An aspartate stands out among the aromatic and aliphatic side chains of this largely helical site. The target is a Gfo/Idh/MocA-like oxidoreductase C-terminal domain-containing protein from Agaricomycotina, and the binder is a 66-residue minibinder that meets it with two helices.

Target sequence: MRALIKEGKLPDLIDFESRFDVLANWPMGPPGTGSGISYGLGTHLLDQAIALFGKPKAVTAMLINARGIGHPEVEDSFIMHLRYRDSPVIVTLRSVTHSVLSKQVRFIARSLNSSYVKYGLDVQSDQLMKQGMKATDIGFGEEPQEGWGEYGYIVDGKPVFEKIRTHTGSYLDYYRNVGDAIHGRAQLEVTPEDAELGIRIIEVARQSSQEGRTIEVEF

Starting binder: MDDILDEFDDDDELDQFLEDFAKELTDRVRQKNPSMTDRQYRLLFNYYLNKFRDAIIILKAEREAQ

Backbone model:
Amino acid sequence: MRALIKEGKLPDLIDFESRFDVLANWPMGPPGTGSGISYGLGTHLLDQAIALFGKPKAVTAMLINARGIGHPEVEDSFIMHLRYRDSPVIVTLRSVTHSVLSKQVRFIARSLNSSYVKYGLDVQSDQLMKQGMKATDIGFGEEPQEGWGEYGYIVDGKPVFEKIRTHTGSYLDYYRNVGDAIHGRAQLEVTPEDAELGIRIIEVARQSSQEGRTIEVEF
Amino acid sequence: MDDILDEFDDDDELDQFLEDFAKELTDRVRQKNPSMTDRQYRLLFNYYLNKFRDAIIILKAEREAQ
Repeated sequence: MRALIKEGKLPDLIDFESRFDVLANWPMGPPGTGSGISYGLGTHLLDQAIALFGKPKAVTAMLINARGIGHPEVEDSFIMHLRYRDSPVIVTLRSVTHSVLSKQVRFIARSLNSSYVKYGLDVQSDQLMKQGMKATDIGFGEEPQEGWGEYGYIVDGKPVFEKIRTHTGSYLDYYRNVGDAIHGRAQLEVTPEDAELGIRIIEVARQSSQEGRTIEVEF
Repeated sequence: MDDILDEFDDDDELDQFLEDFAKELTDRVRQKNPSMTDRQYRLLFNYYLNKFRDAIIILKAEREAQ
């Protein structure tokens, strides 16, 4: 997806949705420690959104405990919408723990004349955690074609669609960068300033949810 | 990252290093932004520590695949 943006194939985005939806039976951690899913998975989604779009001007969010397990004040589901000063884009970030679907949406991106959709989470993470595969199993890290992204665009007023092969290990590349930075071999791709920005956005999202309104913020 | 997995014989020693590194990064942010609240500091520290712990888990799994 980032490659399509860099190549100018998704110009002037109008919609960007990033989701990390799972089916899980374990509770979130205790309150006050950043244990809710908005910190666990929301920081990952925000790291990507900050890299693509920078600082938002407004946040609208809902954080809930949908499953009724664990601490009721610790969210196991969220949705947040980010708005920007210099772009009409609406960025939507979502993660839930009650997603009973055979195919999970990962990304949706729309420009006026081109769109992209990607299904499926990180293949290696899913294989290790949900399917019980080991890293040495045959097919580890390979995504079936059904999980590939689809790119749509307009030619002579008519839509054309093509599959975009998933880059194997893209989620793993994030953690390789983290490991290299720990070892002193690289700079963190998510800068400390951007990580702090992500935390601040989540805190504003909690305020938005508590107050039931959009919060306009200068970040 | 192969080197970080080899530098520590003890998982507790590795984890302490990850905590120290998370603290170093969080302190760096607070130095540049002294209005950061104690809550924001704790959340950022936990963000780094959890990301570093996740990185080690994933890289160990990748190492076994080789």

Every structure and binding outcome here comes from prediction, not measurement. Each round changes the reference, the best design so far, and is judged against it.

## Round 1: L43I and E64L

L43, in the binder's second helix, rests against target Y39, I199 and E203, while binder E64 has no steady partner. Together, L43I and E64L are predicted to reduce affinity and are dropped. The complex cannot be modelled reliably, so no contacts explain the loss.

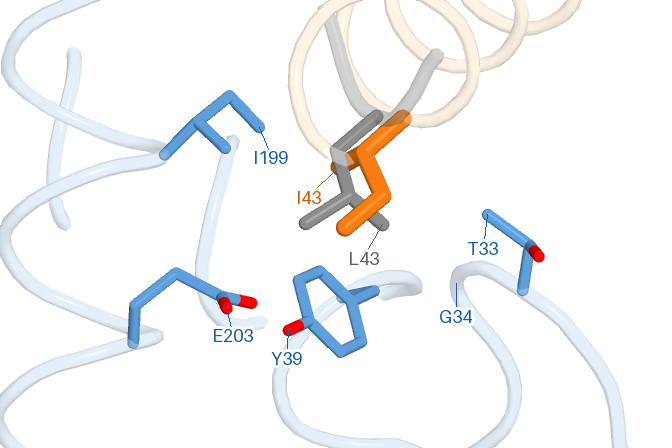
L43I near target T33, Y39, I199 and E203, with the old side chain gray, the new one orange and target residues blue. Only one of the repeated predictions is pictured each time, with dashes for its possible hydrogen bonds; only those that persist from model to model count as bonds in the text.

## Round 2: E64M

This round alters only the unengaged E64. Bearing E64M, the binder is predicted to bind about as strongly, and the reference stays. Methionine finds no lasting partner either, which hints, without proof, that L43I caused the earlier loss.

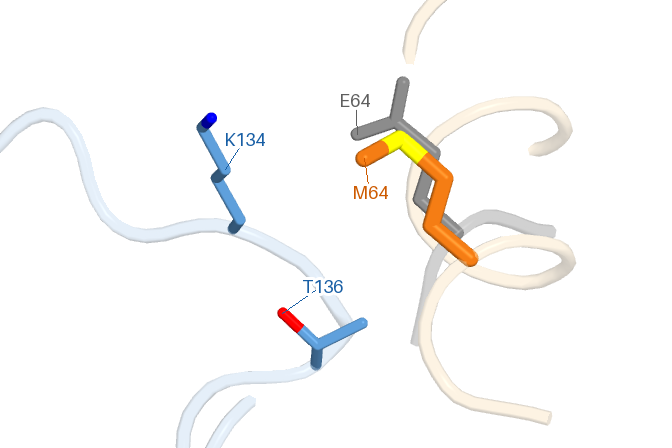
E64M with target K134 and T136.

## Round 3: D3L and V29M

Binder loop residue D3 grazes target H183 and R185, and V29, in the first helix, meets target P192 and E196. In simulations, the D3L and V29M variant is predicted to bind about as favorably as the reference and is not kept. L3 settles against both its neighbors and M29 adds target E193, so extra contact need not help.

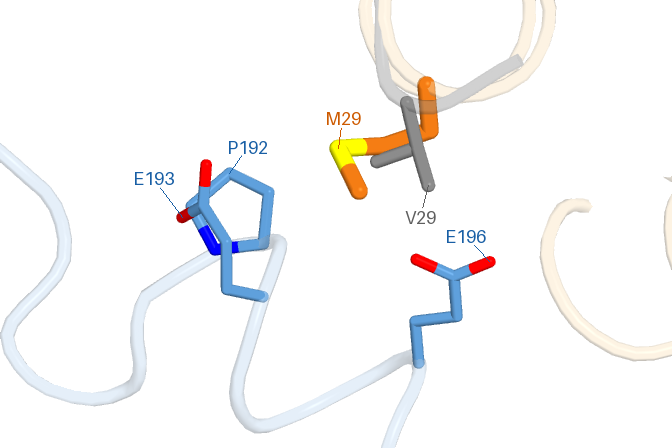
V29M with target P192, E193 and E196.

## Round 4: L43V and F52W

Binder L43 lies against target Y39, I199 and E203, and F52, farther along the helix, covers target V178 and I182. With L43V and F52W introduced, predicted affinity falls sharply, and both are discarded. No dependable structure emerges. Valine may be too short or tryptophan too bulky, but their effects cannot be separated.

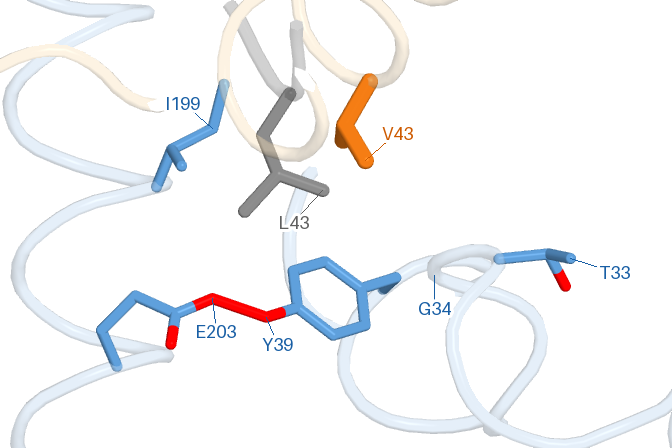
L43V with target T33, Y39, I199 and E203.

## Round 5: Y48V and D54T

In the second helix, Y48 touches target P192 and A195, and D54 touches target Y175. Combined, Y48V and D54T are computed to be roughly affinity-neutral, leaving the reference in place. V48 loses steady contact, while T54 still meets Y175. Small shifts elsewhere, such as binder L25 reaching target P192, may compensate.

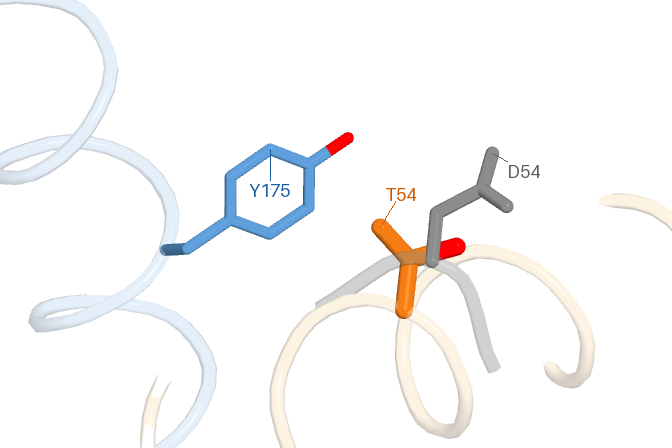
D54T with target Y175.

## Round 6: K51L

K51, midway along the second helix, leans on target Y174. Bearing K51L, the binder is predicted to bind more strongly and becomes the reference. Leucine keeps Y174 and adds target V178, although binder K32 loses its salt bridge to target E193. This nonpolar patch probably suits a hydrocarbon better than a charged amine, which is costly to remove from water.

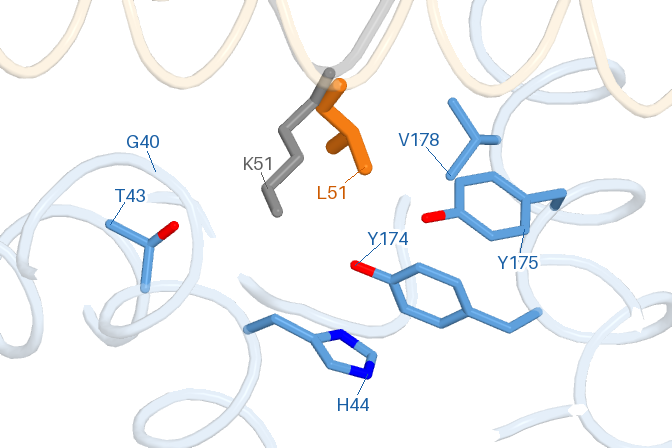
K51L with target T43, H44, Y174, Y175 and V178.

## Round 7: Y47S

Binder Y47 lies against target T43 and A195 and hydrogen-bonds to the site's aspartate, D47. In simulations, the Y47S variant is predicted to bind less favorably than the reference, so tyrosine stays. Serine only brushes target T43 and I199, and the hydrogen bond is gone. The ring likely both fills space and carries the hydroxyl out to the aspartate.

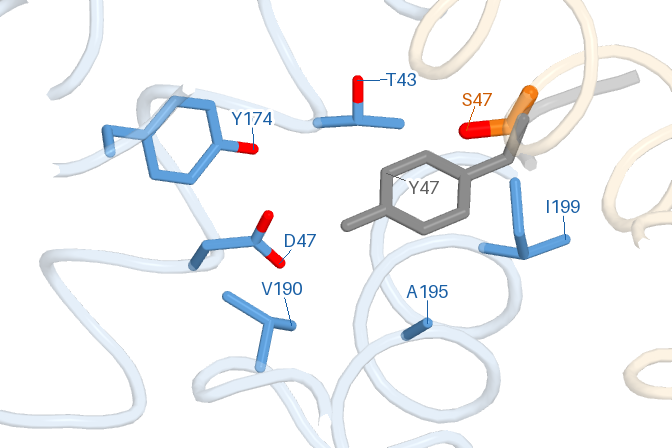
Y47S with target T43, D47, A195 and I199.

## Round 8: R39Y and F52I

R39, early in the second helix, hydrogen-bonds to target Y39 and pairs with target E203, near the like-charged target R206. Binder F52 covers target V178 and I182. With R39Y and F52I introduced, predicted affinity drops steeply, and neither is kept. The binder cannot be placed with confidence, and a lost salt bridge, lost aromatic packing or both could be responsible.

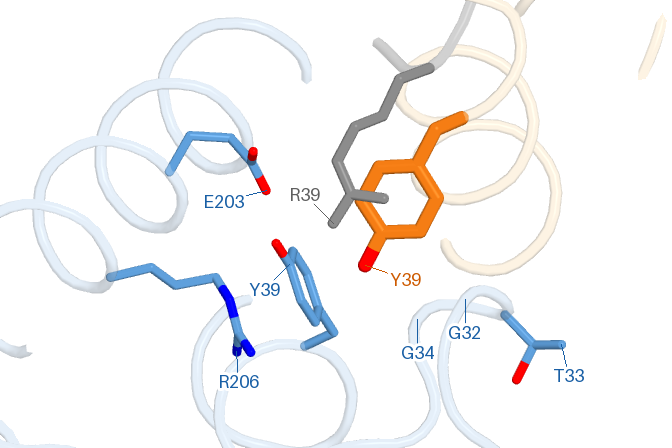
R39Y with target Y39, E203 and R206.

## Round 9: I4T

Binder loop residue I4 contacts target G179, I182 and H183, and its backbone hydrogen-bonds to H183. I4T is predicted to be about affinity-neutral and is set aside. Threonine retains only the packing against H183, while binder L59 reaches target Y175. The lost loop contacts may contribute little.

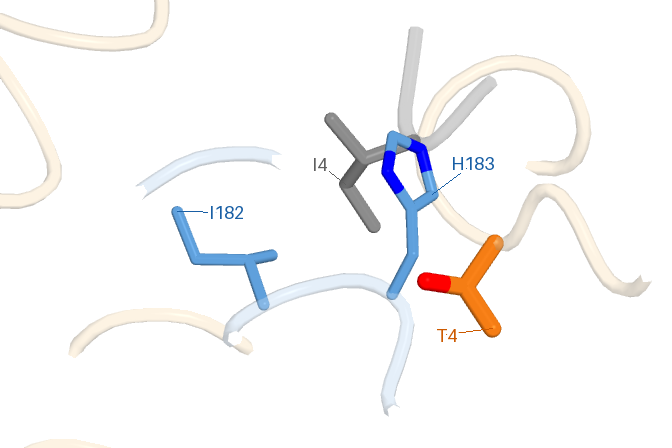
I4T with target I182 and H183, the old binder laid onto the new pose.

## Round 10: Y48F

In the current reference, binder Y48 only skims target L188, P192 and A195. Bearing Y48F, the binder is expected to bind more strongly, and the change joins K51L in the reference. Phenylalanine nestles against P192 and A195, and the salt bridge from binder K32 returns. Shedding the hydroxyl plausibly lets the ring settle on this nonpolar surface, whereas valine also gives up the reach.

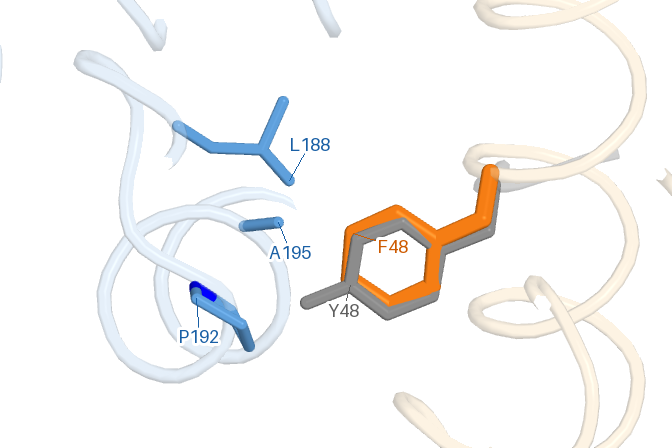
Y48F with target L188, P192 and A195.

## Round 11: I58V

I58, late in the second helix, rests on target Y175. In simulations, the I58V variant is computed to bind about as favorably as the reference, which stands. Valine keeps that contact, suggesting that isoleucine's extra carbon is dispensable.

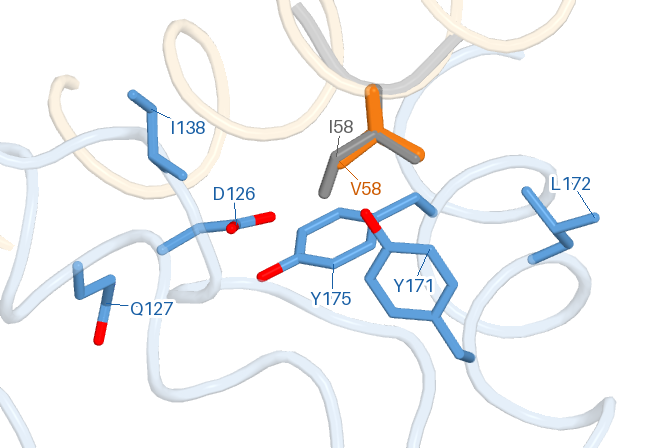
I58V with target Y171, L172 and Y175.

## Round 12: L44M

L44, in the second helix, sits against target A195 and E196. With L44M introduced, computed affinity falls, so leucine stays. Methionine keeps both partners and adds target I199, so the contacts do not explain the loss. Ordering a more flexible side chain is one possible cost.

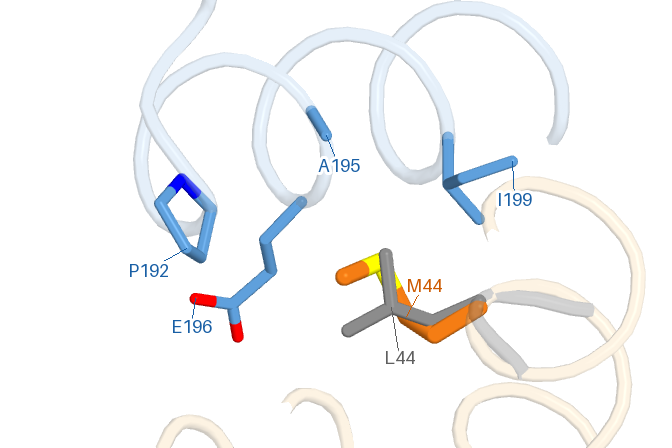
L44M with target P192, A195, E196 and I199.

## Round 13: L51V and I58V

Binder L51 touches target Y174 and V178, and binder I58 touches target Y175. Together, L51V and I58V are predicted to enhance affinity, and both enter the reference. V51 keeps only V178, V58 spans target Y171 and Y175, and binder L25 reaches target P192.

Because I58V alone is neutral on the same background, the gain appears to need L51V, by itself or in combination. A compact nonpolar residue at 51 may retain leucine's advantage over lysine while letting the helix seat better.

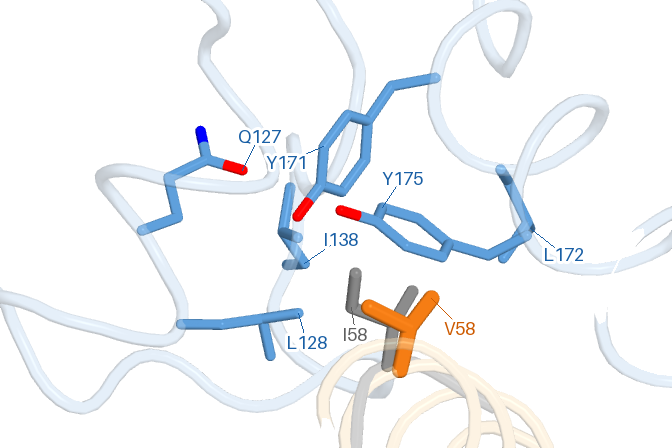
I58V, made alongside L51V, with target Y171, L172 and Y175.

## Round 14: R39Q and E62D

At opposite ends of the second helix, R39 engages target Y39 and E203, while E62 touches target L172 and forms a salt bridge with target R176. Bearing R39Q and E62D, the binder has about the same predicted strength, and neither is adopted. D62 preserves its predecessor's contacts, but Q39 merely grazes target G32. Binder Q40 now hydrogen-bonds to E203, perhaps standing in for the arginine.

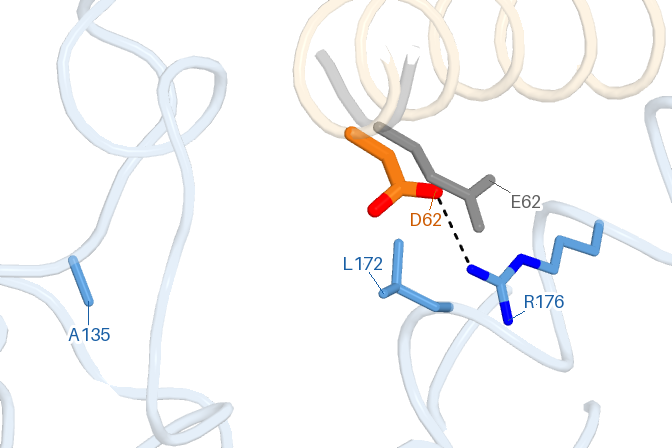
E62D with target A135, L172 and R176.

## Round 15: R42S

R42, in the second helix, makes only glancing contact with target T33. In simulations, the R42S variant roughly matches the reference in predicted binding and is not retained. Serine's contact is just as faint, as befits a peripheral position.

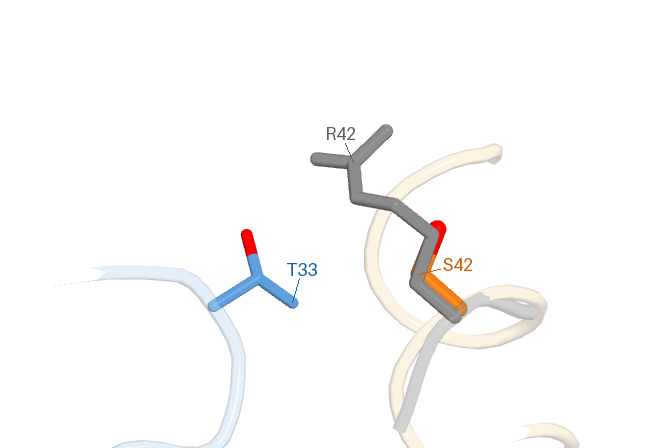
R42S with target T33.

## Round 16: M1S

The binder's first residue, M1, brushes target R185. With M1S introduced, predicted affinity holds about steady, and the reference is unchanged. Serine has no stable partner, so this terminal side chain probably matters little.

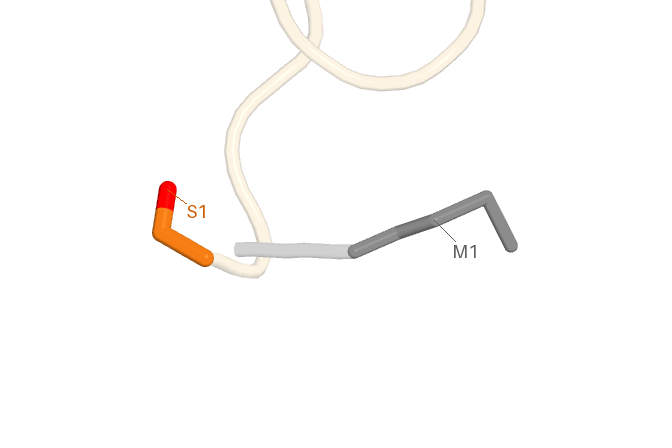
M1S, the old binder laid onto the new pose, with no target residue close enough to draw.

## Round 17: I57K

I57, in the second helix, has no lasting contact with the target. I57K is computed to be essentially affinity-neutral and is left out. Lysine is equally unengaged, which likely explains why its charge is tolerated.

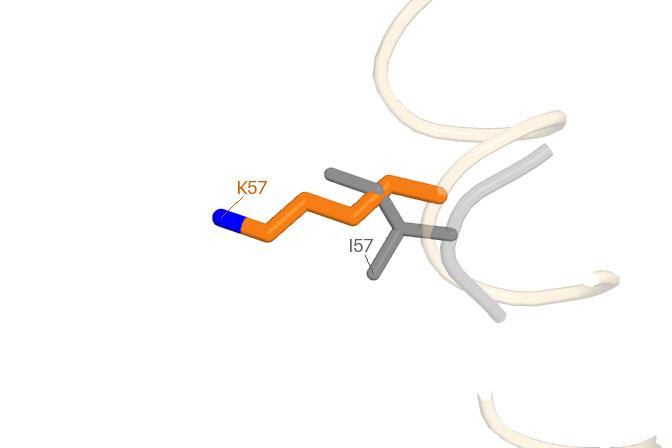
I57K, with no target residue close enough to draw.

## The resulting design

The best design is the reference from round 13. It differs from the start by Y48F, K51V and I58V, is predicted to bind far better, and has a confidently modelled interface.

Final binder: MDDILDEFDDDDELDQFLEDFAKELTDRVRQKNPSMTDRQYRLLFNYFLNVFRDAIIVLKAEREAQ

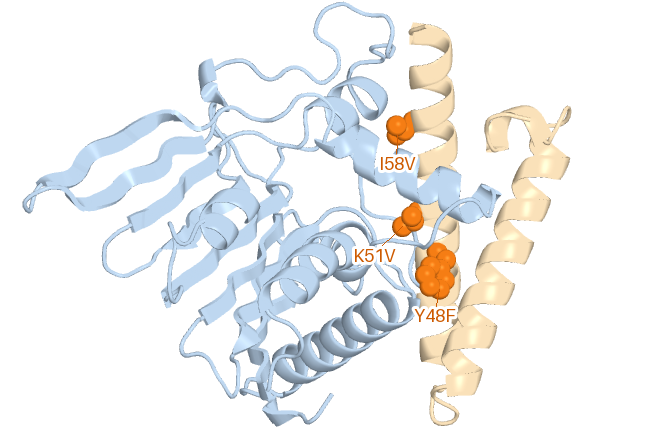
The final complex, with the target pale blue, the binder pale orange and the side chains changed by Y48F, K51V and I58V as orange spheres.

The predictions favor a mostly nonpolar face on the binder's second helix: phenylalanine at 48 against target P192 and A195, a small aliphatic residue at 51 against target V178, and valine at 58 beside target Y171 and Y175. Within that face, they favor tyrosine at 47 to reach target D47, and leucine at 44. Binder L43 and F52 are best retained, though the evidence comes only from paired changes.

In the model, binder F17, L18 and F21 cover target I182, and binder K32, R39 and E62 form outlying salt bridges, but no round isolates their contributions. Changes near the termini or at 42 and 57 offer little. The predictions argue against lysine at 51, serine at 47 and methionine at 44, and they suggest caution with beta-branched residues at 43 or any resizing of F52.